# Nanobody design against phosphoribosylaminoimidazole carboxylase ATPase subunit

Target, the Epsilonproteobacteria phosphoribosylaminoimidazole carboxylase ATPase subunit (possibly one domain of it): MKNSNLFEIEQLPQIDSEIFETLIKHKNVTVKKIISNTLKTPQTFVQEEDEFVVLLKGCAKIEINGEIKKLKAGDWLFIPANTTHTLIKTKKTAVWLAVYIY

Starting nanobody, numbered sequentially along the chain: QVQLVESGGGSVQAGGSLRLSCAASGNVSIISLLGWFRQGPGKEREGVASIGTRSGIPYYTDSVKGRFTISQDNAKNTIYLQMNSLKPEDTAMYFCAGQSGPRYNLFNPGYFGYWGRGTQVTVSS

All structures and binding outcomes here were computational predictions, not laboratory measurements.

## 1. Y111N

Y111N, in CDR3, ranked worse than the starting design, which remained the reference. The tyrosine had hydrogen-bonded to target E18 and rested against F20 and F45. The mutant had no reliable pose, but a small amide probably could not cover those two rings.

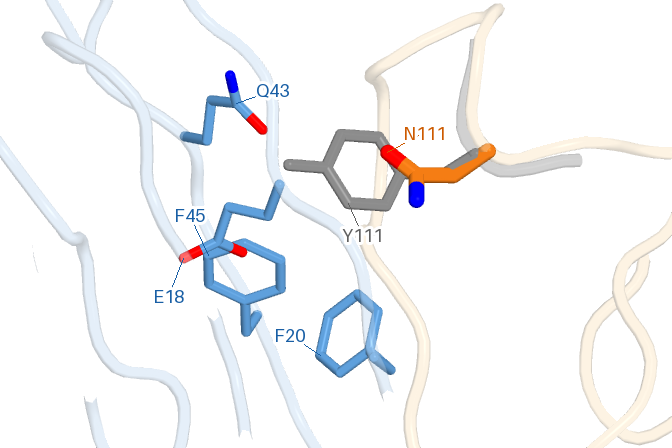
Y111N beside target E18, F20 and F45, with the old side chain gray, the new one orange and target residues blue. Dashes in these pictures mark polar contacts in a single prediction; a bond that most other predictions lack is treated as absent in the text.

## 2. N105R

N105R, also in CDR3, was predicted to be severely damaging. N105 had formed a hydrogen bond with target Q43 while lying against F45. No dependable model emerged; arginine may be too long for a site that suits a short, neutral amide.

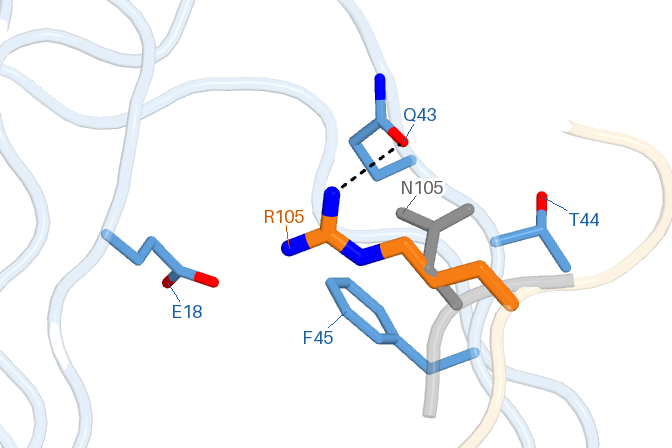
N105R with target Q43, T44 and F45.

## 3. Y59A

The CDR2 replacement Y59A was predicted to destabilize the complex. The ring had contacted target V46 and T84, which a methyl group would be unlikely to reach, although the mutant's placement was too uncertain to confirm this.

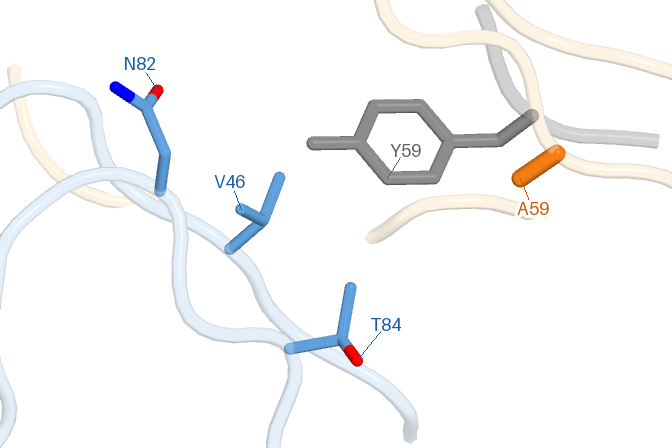
Y59A with target V46, N82 and T84.

## 4. R54Y/P102R/Y104R

R54Y/P102R/Y104R ranked far below the reference. In CDR2, R54 had touched target E48. In CDR3, P102 had met target K32 and Y100, while Y104 lay along V46, Q47 and E48 and paired its backbone with V46. Without a trustworthy pose, the loss could not be assigned to one replacement.

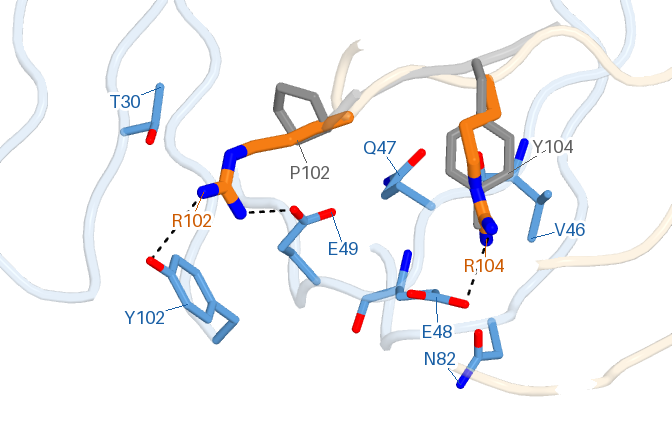
Y104R and P102R near target T30 and V46 through E49.

## 5. S55G

S55G, in CDR2, was predicted to be tolerated, ranking about level with the reference, and was not kept. Glycine gave up serine's side-chain hydrogen bond and packing with target E48 but retained the backbone hydrogen bond. The hydroxyl therefore seemed dispensable.

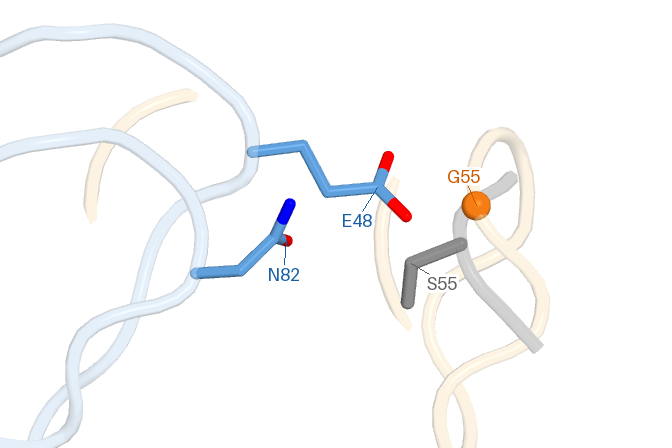
S55G with target E48 and N82.

## 6. R54I/Y59F/N108T

A large loss was predicted for R54I/Y59F/N108T. It altered the binder's contact with target E48 (from R54), the ring against V46 and T84 (Y59), and a CDR3 amide that hydrogen-bonded to Q43 (N108). The mutant could not be placed reliably, and the effect of removing the tyrosine hydroxyl alone remained unknown.

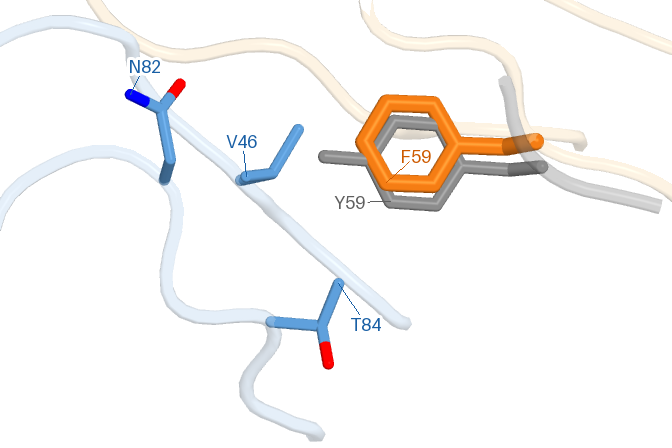
Y59F with target V46, N82 and T84.

## 7. G52L/P102I/G110L

G52L/P102I/G110L was predicted to be advantageous and became the reference. In CDR2, G52 had only grazed target E48, whereas leucine reached V46. In CDR3, I102 kept proline's contacts with target K32 and Y100 and added T30, and L110 met S17 where glycine had no consistent partner.

Binder N108 also gained a hydrogen bond to the target D16 backbone, and Y111 settled against E18. CDR2 lost three interactions: S55 with the target at E48 through a backbone hydrogen bond, I57 with N82, and Y59 with V46. Larger aliphatic side chains plausibly filled spare room, but their individual contributions were not separated.

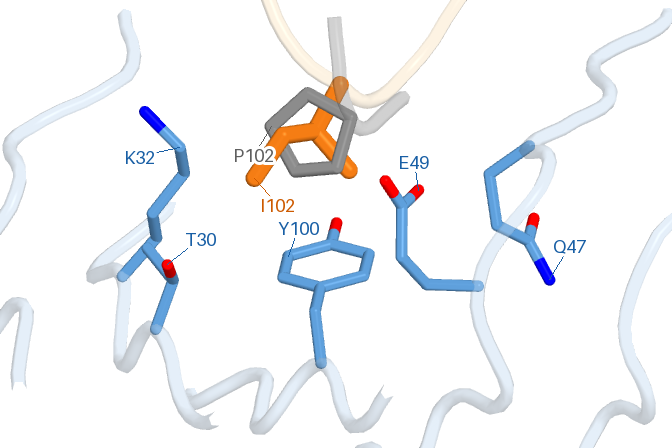
P102I with target T30, K32 and Y100.

## 8. I102W/R103K/Y104F

The CDR3 mutant I102W/R103K/Y104F ranked worse. W102 traded target T30 for F20. R103 had formed a salt bridge with target E18 amid F20, I34 and F45; lysine kept F45 but turned toward Q47, forming a salt bridge with E51 and a hydrogen bond with H85. F104 kept the pairing with target V46 but lost Q47, and binder R54 left E48. Conserving charge and aromatic character had not conserved the contacts.

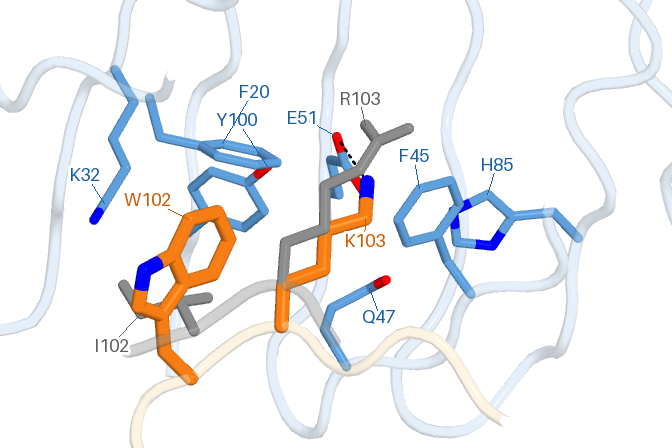
R103K and I102W among target F20, K32, F45, E51, H85 and Y100.

## 9. N105R

On the updated reference, N105R again ranked far worse. N105 had still been engaging target Q43 and F45, and the mutant again lacked a credible pose. The added contacts elsewhere apparently could not compensate.

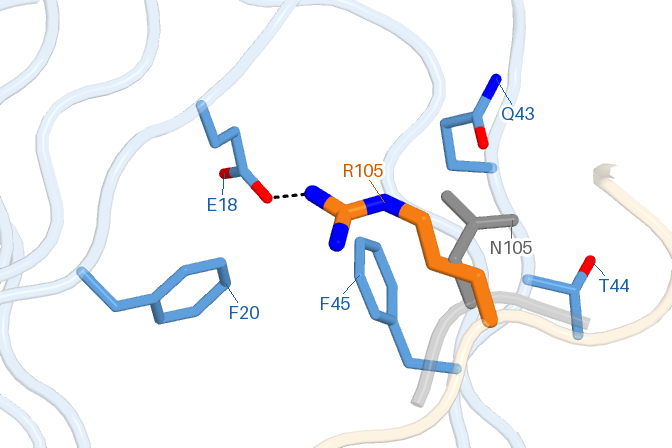
N105R with target F20, Q43, T44 and F45.

## 10. S55V

S55V was predicted to stabilize the complex and was carried forward. By this stage serine only brushed target E48, and valine made similarly marginal contact with N82. The contacts did not explain the gain, though it agreed with the hydroxyl being unnecessary.

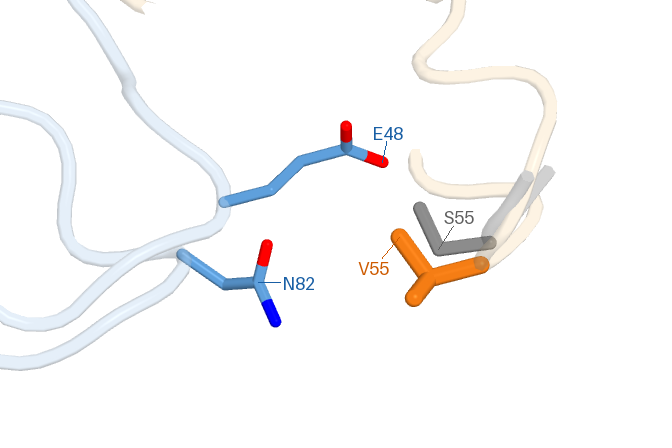
S55V with target E48 and N82.

## 11. L52H

L52H fell below the reference in the ranking. Leucine had rested on target V46, while histidine lay against E48 instead. Giving up a match between two hydrophobic side chains was the likely cost.

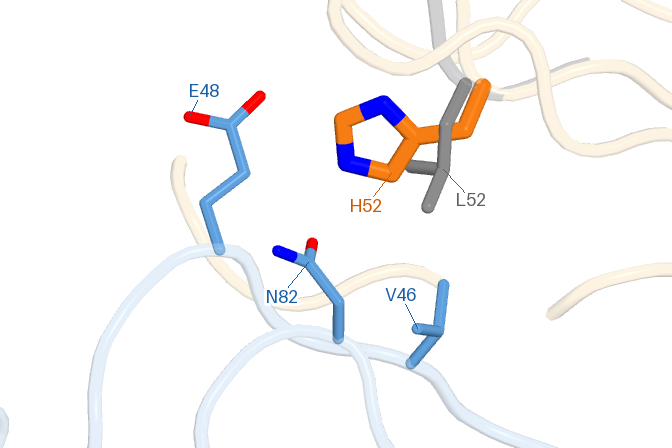
L52H with target V46, E48 and N82.

## 12. N105K

N105K was predicted to be strongly destabilizing. Like arginine, lysine put a long, positive side chain in place of the amide that met target Q43 and F45, and left the pose unresolved. Length, charge or both could have been responsible.

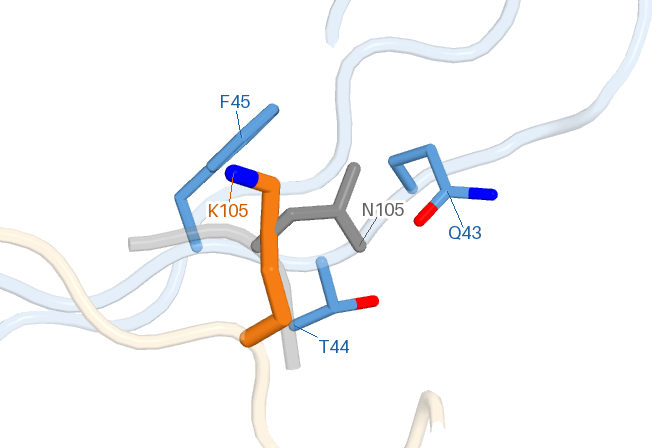
N105K with target Q43, T44 and F45.

## 13. Y104L/N105D/L110M

Y104L/N105D/L110M ranked much worse, and the nanobody adopted a different pose. Binder residue 104 paired its backbone with target E18 and F20 instead of V46. D105 left target Q43 and F45 for F20 and a salt bridge with K32, while M110 lost leucine's contact with S17. These new bonds belonged to a less favored arrangement, which no single replacement could be shown to cause.

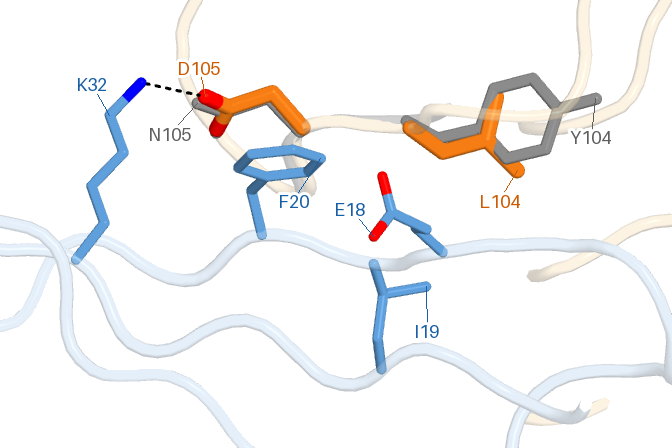
Y104L and N105D near target E18, F20 and K32, with the old binder overlaid on the new pose.

## 14. L52N/R103Y/Y104R

The prediction for L52N/R103Y/Y104R was heavily damaging, with no convincing pose. It removed the leucine on target V46, the arginine that paired with E18, and the ring along V46 through E48. Any of these losses could have mattered.

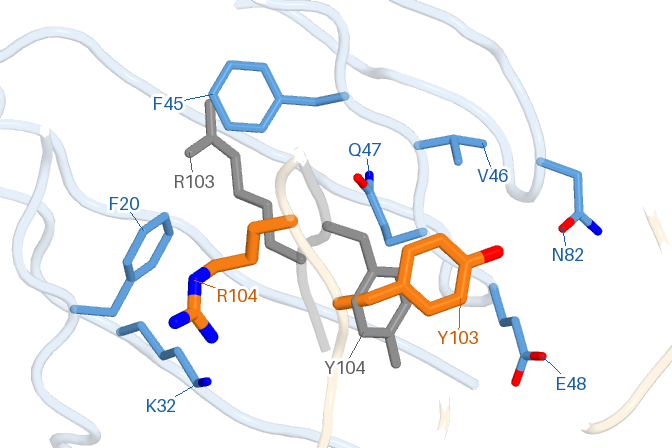
R103Y and Y104R near target F20, F45, V46 and E48.

## 15. S32K/N108S/L110R

S32K/N108S/L110R ranked far worse. In CDR1, lysine lost serine's hydrogen bond to target E48 and scarcely reached that residue. S108 still bonded to target Q43 but no longer to the D16 backbone, which R110 took up while staying against S17. Binder I102 lost contact with target K32, and Y111 lost packing against S17 and E18. Adding positive charge near acidic residues had produced no new salt bridge at these positions.

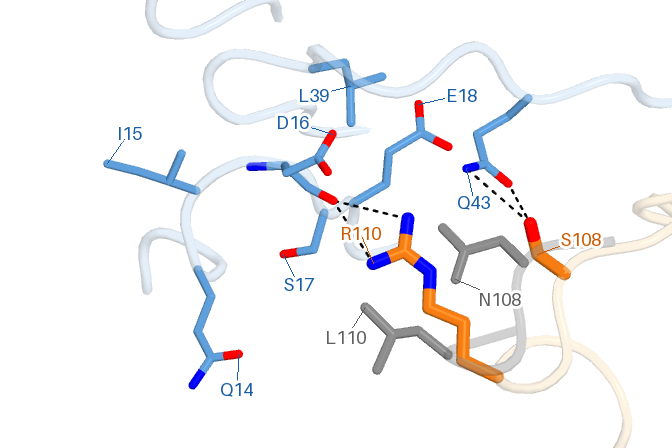
L110R and N108S with target D16, S17, E18 and Q43.

## 16. N108R

N108R was predicted to be damaging. Arginine kept the hydrogen bonds to target Q43 and the D16 backbone and added a salt bridge with D16. However, binder Y111 lost its packing on target S17 and E18 and its hydrogen bond to E18, bonding to Q43 instead. Disturbing this neighbor probably cost more than the salt bridge returned.

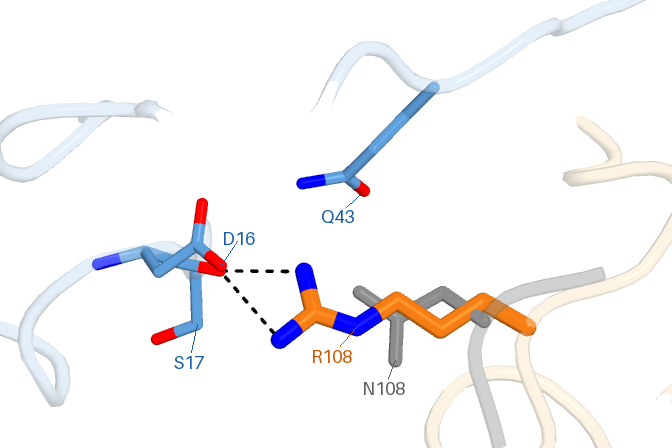
N108R with target D16, S17 and Q43.

## 17. S32G

S32G ranked better and became the reference. Glycine gave up the hydrogen bond to target E48, which now formed a backbone-to-backbone bond with binder I102 and a hydrogen bond with Y104. R103 gained contact with target Q47, while I102 left K32. Removing the side chain may have freed E48 to engage CDR3, something the bulky lysine tried earlier would be less likely to allow.

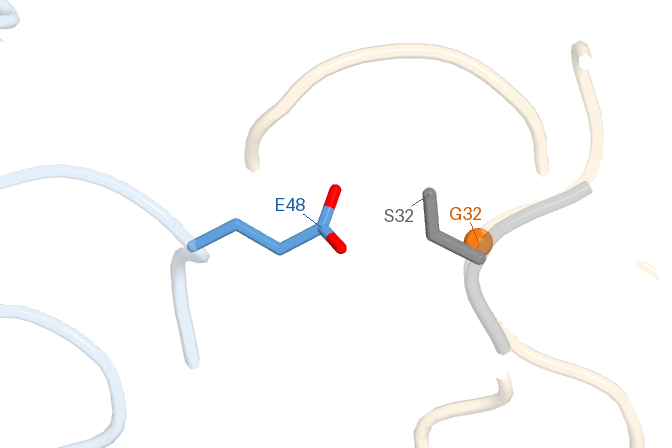
S32G with target E48.

## 18. I102P

Restoring proline with I102P was predicted to destabilize the complex. The backbone bond to target E48 survived, but contacts with T30, E49 and Y100 gave way to K32 alone, and binder R103 lost Q47. This isolated a benefit of isoleucine in this background, probably its wider reach.

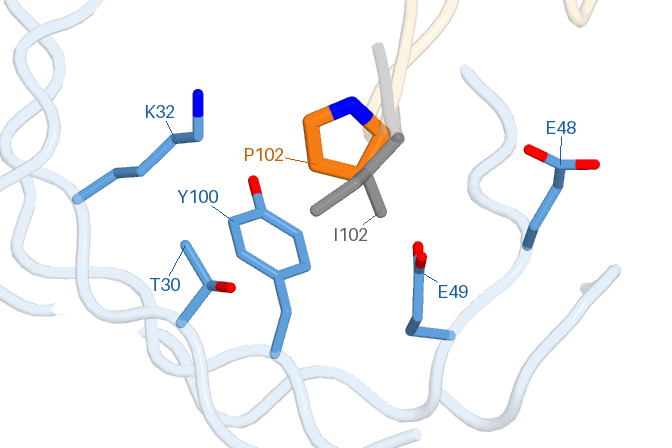
I102P with target T30, K32, E48, E49 and Y100.

## 19. R103N

R103N ranked worse. Arginine had paired with target E18 and stretched across I34, F45, Q47 and Y100, whereas asparagine touched only F20 and Y100. Binder I57 regained target N82, but I102 lost its backbone bond to E48, Y104 its packing on V46, and N108 a hydrogen bond to D16. Arginine's length and charged tip together seemed to help seat the loop.

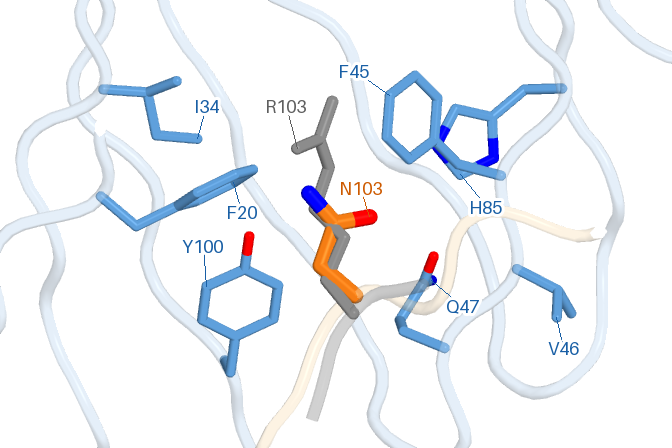
R103N with target F20, I34, F45, Q47 and Y100.

## What the predictions favored

The best design was mutant 17, which carried S32G/G52L/S55V/P102I/G110L and ranked far above the start.

Final nanobody: QVQLVESGGGSVQAGGSLRLSCAASGNVSIIGLLGWFRQGPGKEREGVASILTRVGIPYYTDSVKGRFTISQDNAKNTIYLQMNSLKPEDTAMYFCAGQSGIRYNLFNPLYFGYWGRGTQVTVSS

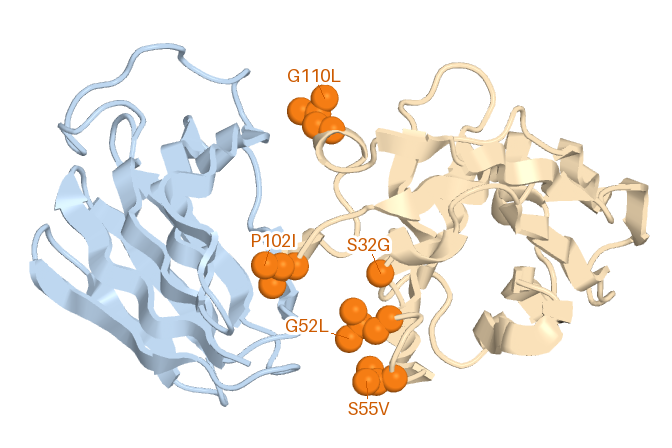
The final complex, with the target pale blue, the binder pale orange and side chains changed from the start as orange spheres.

CDR3 carried most of the modelled interface, with binder L106, Y104 and I102 pairing their backbones with target T44, V46 and E48. The predictions favored a branched aliphatic residue at binder 102, arginine at 103 to reach target E18, and tyrosine at 111 over target F20 and F45. They preferred short, neutral amides at 105 and 108, beside target Q43. Y104 and L110 were retained, though never varied alone.

Outside CDR3, they favored glycine at binder 32, leucine at 52 against target V46, valine at 55 and a large side chain at 59 against target T84. R54 ended in a salt bridge with target E48, but its contribution was not isolated.

The changes to avoid were long, positive side chains at binder 105 above all, arginine at 108, histidine at 52, proline at 102, and shortening 59, 103 or 111. On this acidic surface, the predictions favored close packing and an undisturbed CDR3 over simply adding positive charge.